Side-chain preferences of a minibinder against a PVC group nucleotidyltransferase

The binder covered a largely helical surface of a nucleotidyltransferase from the PVC group, where hydrophobic side chains lay among glutamines and charged residues. All structures and binding outcomes described here were computed rather than measured.

Target sequence: MKYETYGEYDPRAVAQTHPAFLTVWSALGSYHDDLVLLGGLVPHYICKHPTGDAALPHPATLDVDFGVALGATAGQYGTLSSDLRAQGFRPSEKQRGRFEKACGGFTLYVDFLVEDGDSPRGTRMVDDVSASVMPGVVRALATARQIPIEGADLFGARQKMTARVCDAGAFLVLKLRAFLHRQQGKDVFDLLYTLLHYDGGTQAAVESFARESKAKNPAFADARTALEELFGDESGPAPIKAAHFVFGAPRTSDTDDIRLRRLQVQQDTQFAGRMLLQAIES

Starting binder sequence: DKVEELRKKRIEKIKELLKEIKKEGVSDEIIKKASEKYGIGYGSVDFLALGYFQIYKMEDEDDFIKLYSK

Co-folded model of the target and the binder:
């Protein structure tokens, strides 16, 4: 579930995101080569998380989004649906192709996304699940990072595995496309967080993004449009939505410190857009 | 009014920070020192330095601020 502001994220639910991912990734062990983690959990695994009083921890959701290869299969070992059902997931009654599991006061969601070269939207059956069509998934799969993960899953079992996780370039393209179409502050926040905190450093994140232009990522035109139309002014949509996500709507009771930090987010967001555009001009 | 004064103070911090990095060179150590000295997060300092020294290859802090504060 996605919230409009940072403060709306429940710390107890956020604390369960890593155990939840370990649980789902373990359940889908036969599909590891055909899956890539997408969406709001990605920064948890590809970023260095700052500490200290000024740090804003990344607010993760209990939505596990997977990019899936069109040819995904476990052969005769099972199906995506049967593997999830074996771990207590059930198909959602509200959203086709979504799986859900109740987990001690919160709900864990699993969604599948797929590239369909003929269409920028709709659904496609992959294995036995209905995956949502999303341009850019092919690049997330092709550039996936292998990341060691470990810890206790939701059942208390110790897990030690290697995850496939969307890398910075494909991630930034997907977030820009998402922002273009829905203009949610968290999309911009996730983009800025990743640029600032990528574990390879900001230069590597920007270079990873530039490679997506050269690779003709199917979502790149939308990402460029988002940068050109929504990021170019510190009072424009992307900077405002990012600041609103962090601090909420401006209030007359805001301190000078909050007002200055709000402007910092707006300036950094506008400048991030300029840097990404400049990096693809060469 | 008050917000504009605070913005100007932050801009002056950024200019001084970039001058210091220019003098000492871009490195993880220098970026960390500048972050601590000026009270600006490490990621933001790294980001500003990348823009100034590598992406735009600027030589004038005032010209950089025109891009940063648009």
């Amino acid at each position: 579930m996605k919230y409009e502001t940072y403060g709306e994220y429940d710390p107890r639910a956020v604390a369960q995101t890593h155990p939840a991912f370990l649980t789902v990734w373990s359940a889908l062990g036969s599909y590891h080569d055909d899956l890539v983690l997408l969406g709001g959990l990605v920064p948890h695994y590809i970023c260095k998380h700052p500490t200290g009083d000024a740090a804003l921890p990344h607010p993760a959701t209990l939505d596990v989004d997977f990019g899936v290869a069109l040819g995904a299969t476990a052969g005769q070992y099972g199906t995506l649906s049967s593997d999830l059902r074996a771990q207590g997931f059930r198909p959602s009654e509200k959203q086709r192709g979504r799986f859900e599991k109740a987990c001690g006061g919160f709900t864990l969601y699993v969604d599948f996304l797929v590239e369909d070269g003929d269409s920028p939207r709709g659904t496609r059956m992959v294995d036995d699940v209905s995956a949502s069509v999303m341009p850019g998934v092919v690049r997330a799969l092709a550039t996936a990072r292998q990341i060691p993960i470990e810890g206790a899953d939701l059942f208390g079992a110790r897990q030690k595995m290697t995850a496939r996780v969307c890398d910075a370039g494909a991630f930034l393209v997907l977030k820009l496309r998402a922002f273009l179409h829905r203009q949610q502050g968290k999309d911009v926040f996730d983009l800025l967080y990743t640029l600032l905190h990528y574990d390879g450093g900001t230069q590597a994140a920007v270079e990873s993004f530039a490679r997506e232009s050269k690779a003709k990522n199917p979502a790149f035109a939308d990402a460029r449009t988002a940068l050109e139309e929504l990021f170019g002014d510190e009072s424009g949509p992307a900077p405002i939505k990012a600041a609103h996500f962090v601090f909420g709507a401006p209030r007359t009771s805001d301190t000078d410190d909050i007002r200055l930090r709000r402007l910092q987010v707006q300036q950094d967001t506008q400048f991030a857009g300029r840097m990404l555009l400049q990096a693809i001009e060469s | 009014d008050k917000v504009e004064e605070l913005r100007k103070k932050r801009i002056e911090k950024i200019k001084e920070l970039l001058k210091e990095i220019k003098k000492e060179g871009v490195s993880d150590e220098i970026i960390k020192k500048a972050s601590e000295k000026y009270g600006i997060g490490y990621g933001s300092v790294d980001f500003l330095a990348l823009g100034y020294f590598q992406i735009y290859k600027m030589e004038d802090e005032d010209d950089f601020i025109k891009l940063y504060s648009k």

In the 70-residue starting design, helix 1 lay along the target from Asp256 to Gln267, while helices 3 and 4 gathered around target Phe271. Each trial was compared with the parent sequence, meaning the best design at that point.

1. Y56Q ranked worse than the starting design. Binder Tyr56, in helix 3, had rested against target Phe271 and Gln278 and hydrogen-bonded to the backbone of Arg274. The glutamine variant could not be placed reliably, so the loss of aromatic packing was only a likely cause.

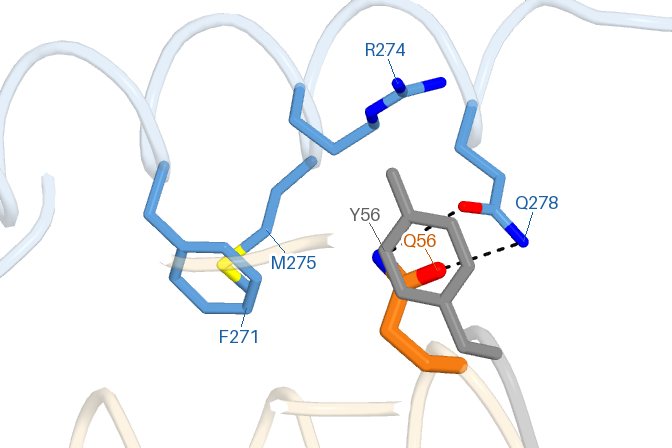
Y56Q beside target Phe271, Arg274, Met275 and Gln278, with the old side chain gray, the new one orange and target residues blue. Each close-up shows one of several predicted models, with close polar atoms joined by dashes; a bond that most other predictions lack is treated as absent in the text.

2. L6W was expected to hurt binding. In helix 1, binder Leu6 had touched target Asp256 and Leu260. Tryptophan may have been too bulky for that space, although no dependable model of the complex emerged to show it.

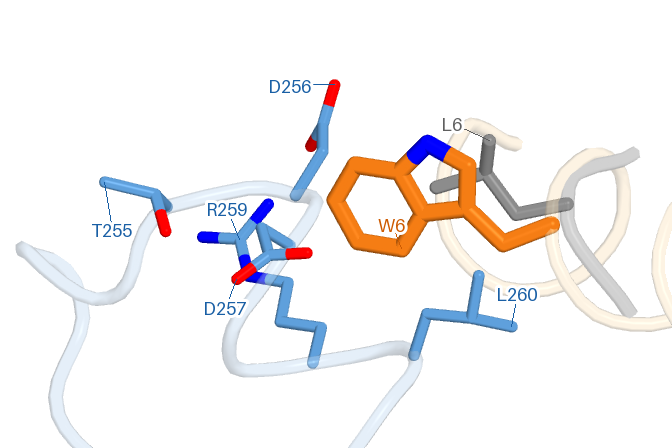
L6W laid onto the earlier design's pose, near target Asp256, Arg259 and Leu260.

3. R10Y and L50Y together ranked far better and were carried into the parent sequence. In helix 1, Tyr10 kept the arginine's contact with target Gln264 but gave up Leu260 and a hydrogen bond to Gln267. In helix 3, Tyr50 retained the leucine's contacts with target Thr202, Gln203 and Met275 and also reached Val206. Binder Ile55 and Tyr56 gained packing against target Ala279 and Arg274, respectively. Broader coverage by helix 3 plausibly contributed, but neither mutation was tested alone.

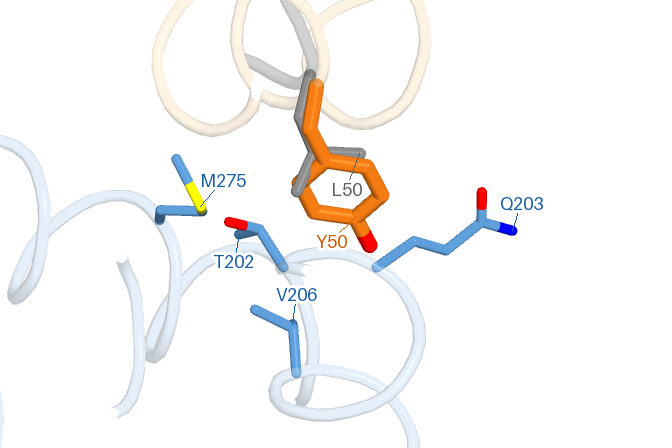
L50Y with target Thr202, Gln203, Val206 and Met275.

4. Y56Q, made in the new parent sequence, ranked far worse. Tyrosine had lain against target Phe271, Arg274 and Gln278, whereas glutamine held no lasting contact. Backbone hydrogen bonds between binder Leu67 and Tyr68 and target Gln270 also disappeared. A flexible amide apparently could not replace the ring's broad face.

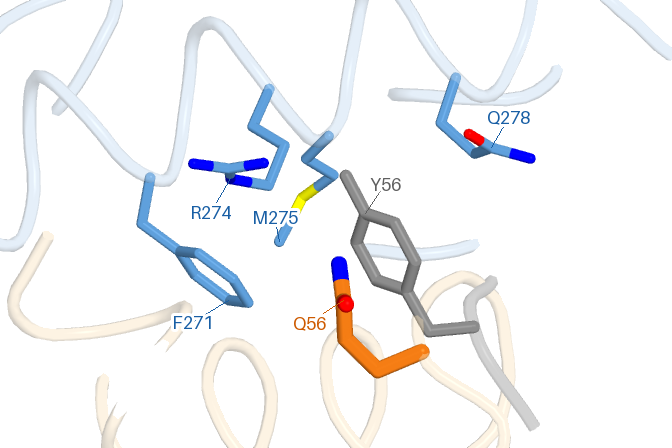
Y56Q with target Phe271, Arg274, Met275 and Gln278.

5. I55V left the ranking essentially unchanged and was not retained. The shorter helix 3 side chain still met target Gln278 and exchanged Ala279 for Met275, suggesting that either branched hydrocarbon could serve there.

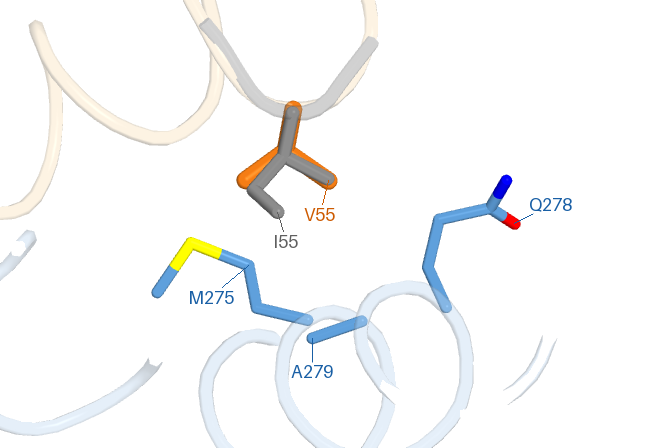
I55V with target Met275, Gln278 and Ala279.

6. Combining L6K with D46H was expected to hurt binding greatly. Lys6 traded the leucine's packing against target Asp256 and Leu260 for a salt bridge to Asp257. In helix 3, His46 touched and hydrogen-bonded to target Thr202, but lacked the aspartate's bond to that residue's backbone. Binder Ile55, Tyr56 and Leu67 also lost contacts. The new polar interactions seemed poor compensation, though the cost could not be assigned to either mutation.

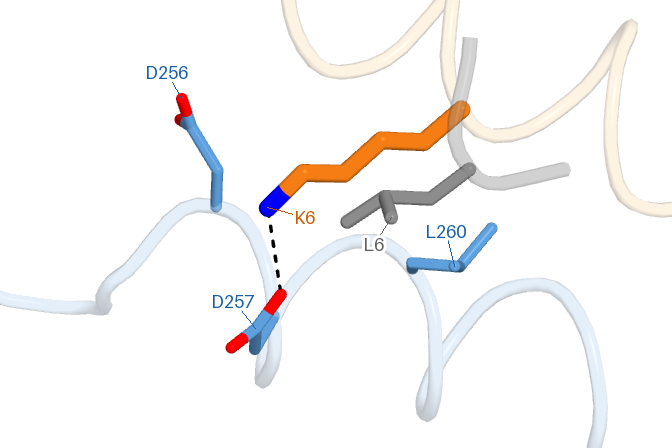
L6K with target Asp256, Asp257 and Leu260.

7. With I55T, the design ranked worse. Threonine touched target Met275 and Gln278 and let go of Ala279, just as valine had, while binder Tyr56 lost its packing against target Arg274. Because threonine and valine are similar in shape, the comparison pointed to the polar hydroxyl as the liability.

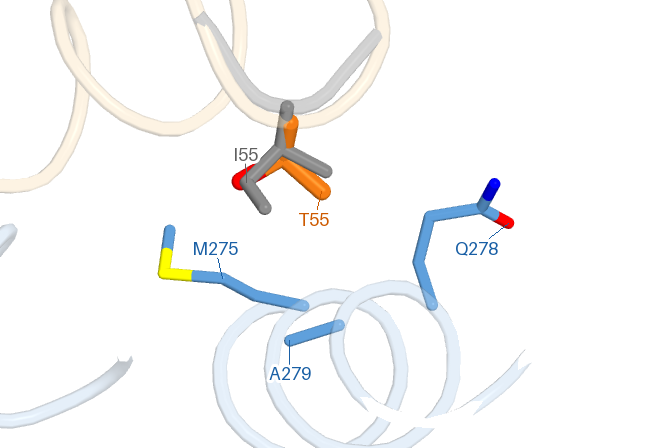
I55T with target Met275, Gln278 and Ala279.

8. K2Y ranked worse than the parent sequence. At the start of helix 1, tyrosine preserved the lysine's contact with target Asp256 and added a hydrogen bond to it. Removing a positive charge near this acidic residue may have cost more than the bond returned.

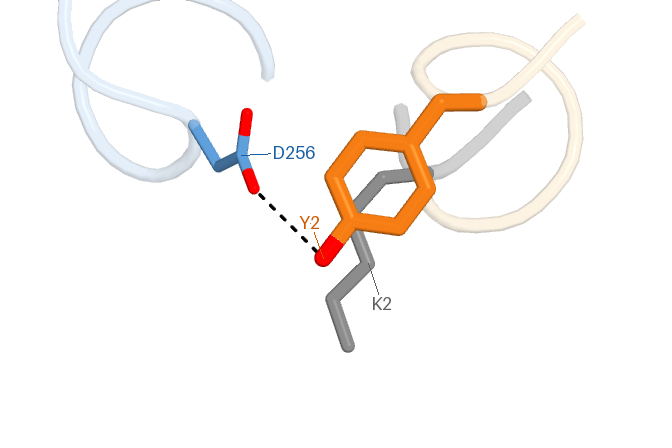
K2Y with target Asp256.

9. F47D was expected to hurt binding severely. Binder Phe47 had extended from helix 3 into a mostly nonpolar patch formed by target Leu196, Asp268, Phe271, Ala272 and Met275. The variant had no trustworthy docked arrangement. Aspartate would presumably have left the patch unfilled and brought a like charge toward Asp268.

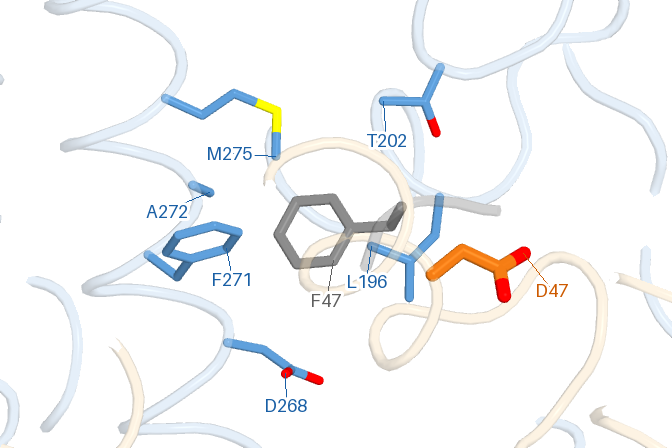
F47D laid onto the earlier design's pose, near target Leu196, Asp268, Phe271 and Met275.

10. The mutation K70Q ranked far worse. The binder's terminal lysine had formed a backbone-to-backbone hydrogen bond with target Glu234 while lying near the like-charged Arg274. Glutamine kept that bond and added one to Arg274, although binder Tyr56 stopped packing against the arginine. These contacts did not explain so large a penalty.

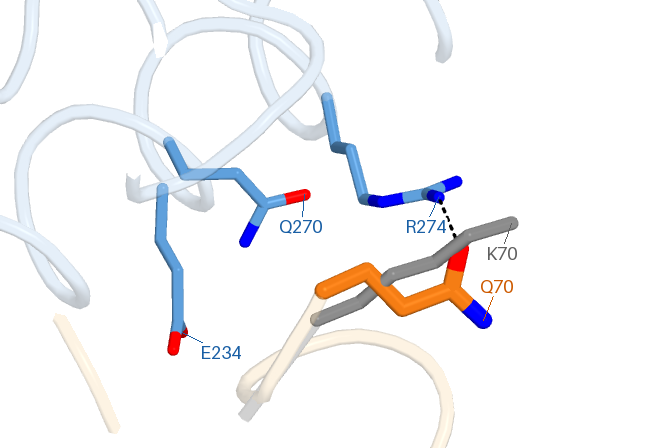
K70Q with target Glu234, Gln270 and Arg274.

11. Pairing F64L with K70L gave a design that ranked far worse. In helix 4, Leu64 failed to maintain the phenylalanine's contact with target Phe271. Leu70 leaned on target Arg274 but lost the backbone bond to Glu234, and binder Tyr68 lost its hydrogen bond to target Asp268. Either mutation, or both, could have been responsible.

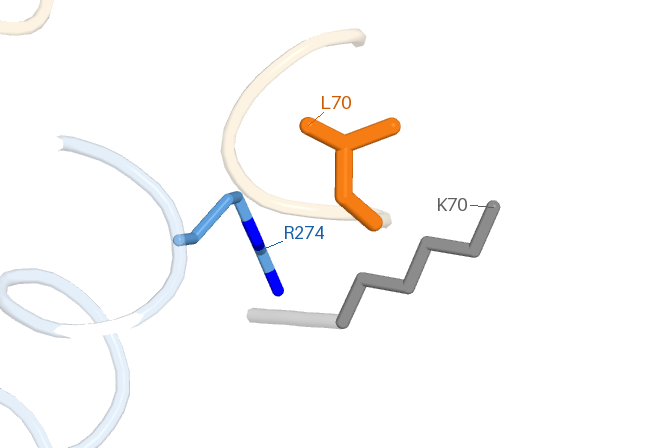
K70L near target Arg274, with the old binder laid onto the new pose.

12. F47I ranked far worse, and the variant's position on the target was uncertain. Taken with the aspartate result, this suggested that hydrophobicity alone was insufficient: spanning target Leu196, Phe271 and Met275 probably required the reach and flat shape of the ring.

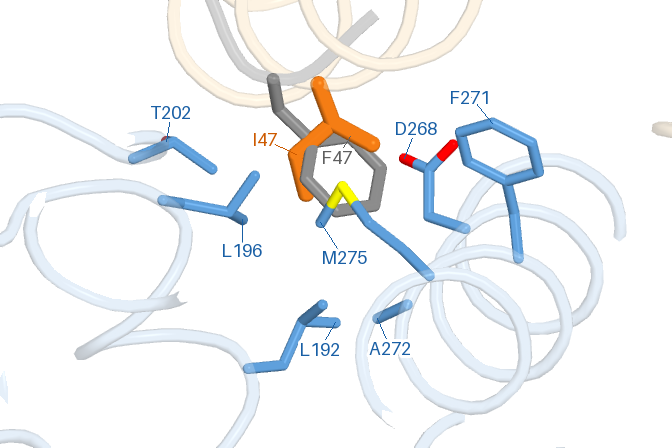
F47I with target Leu196, Phe271, Ala272 and Met275.

13. On its own, K70L was expected to hurt binding substantially. Leucine only grazed the target around Glu234 and Arg274, and the backbone bond to Glu234 was lost, as were hydrogen bonds from binder Tyr68 and Ser69 to target Gln270 and Gln267. Since glutamine had also fared badly, the lysine's charge may have mattered near the acidic target residues Asp233 and Glu234.

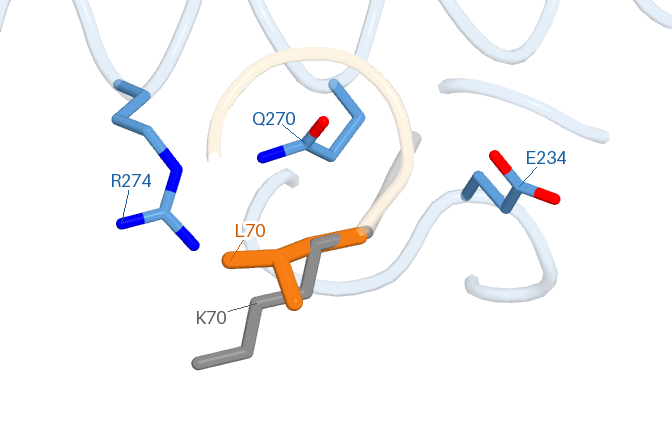
K70L with target Glu234, Gln270 and Arg274.

14. The D46S variant ranked far worse. Serine hydrogen-bonded to target Thr202, but no longer to its backbone. Despite some new contacts elsewhere, binder Ile55 parted from target Ala279, and helix 4 lost its backbone bonds to target Gln270. A carboxylate is well suited to the exposed backbone amides at the start of a helix, where Thr202 sat, and neither serine nor histidine appeared to reproduce that interaction.

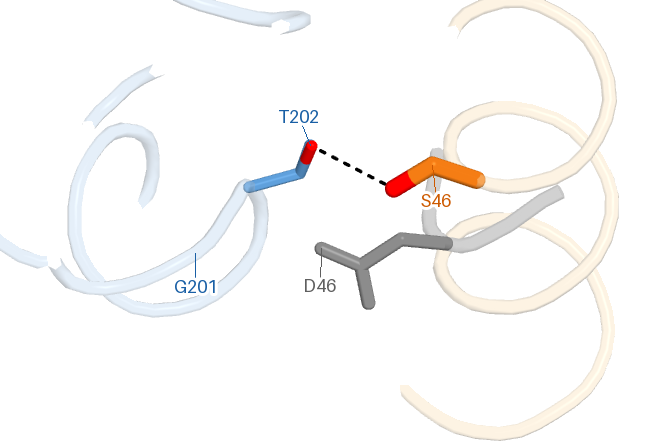
D46S with target Gly201 and Thr202.

15. Y56F was expected to help binding and entered the parent sequence. Phenylalanine gave up the hydrogen bond to the backbone of target Arg274, but kept the packing against Phe271, Arg274 and Gln278 and added Met275. Alongside the glutamine trials, this implied that the ring was the useful part of the tyrosine.

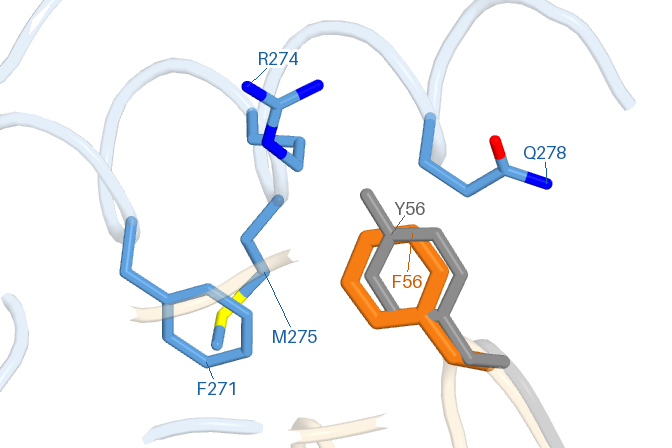
Y56F with target Phe271, Arg274, Met275 and Gln278.

16. I11L ranked better and was kept. Both isoleucine and leucine at this helix 1 position only brushed target Gln267, which gained a hydrogen bond from binder Arg7 and lost one from Ser69. Direct contacts offered little explanation, although leucine's greater helix propensity may have contributed.

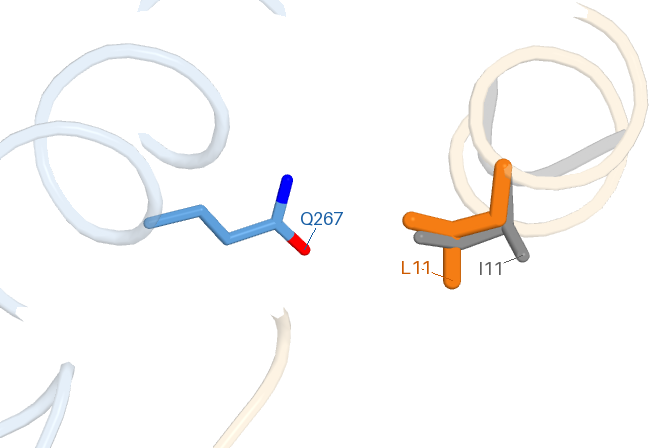
I11L with target Gln267.

The best design overall carried R10Y, I11L, L50Y and Y56F. It ranked far better than the start, and its interface was predicted with confidence.

Final binder sequence: DKVEELRKKYLEKIKELLKEIKKEGVSDEIIKKASEKYGIGYGSVDFLAYGYFQIFKMEDEDDFIKLYSK

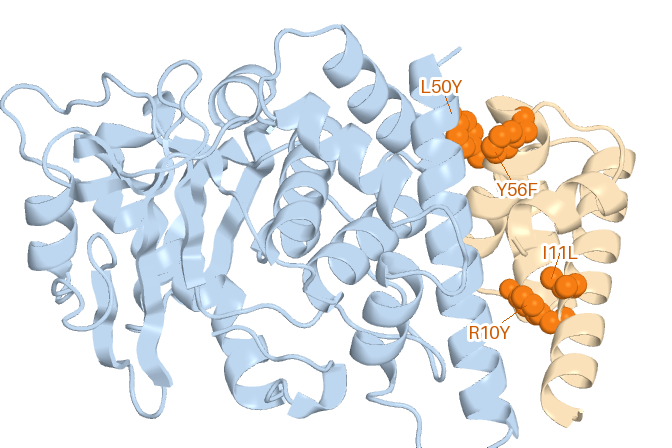
The whole final complex, with the target pale blue, the binder pale orange and side chains that differ from the start shown as orange spheres.

Against this target, the predictions favored an aromatic core around target Phe271 and Met275, built from binder Phe47 and Phe56 and flanked by Phe64 and Tyr68. Tyrosines at binder positions 10 and 50 were favored as a pair, along with leucine at 6 and 11 and either isoleucine or valine at 55. At the edges, the preferred binder residues were Asp46, bonded to the backbone of target Thr202, and lysines at 2 and 70, both near acidic target residues. The predictions argued against removing the rings at 47 or 56, placing a polar group at 55 or a bulky ring at 6, and neutralizing the edge charges, even when the replacement offered a new hydrogen bond.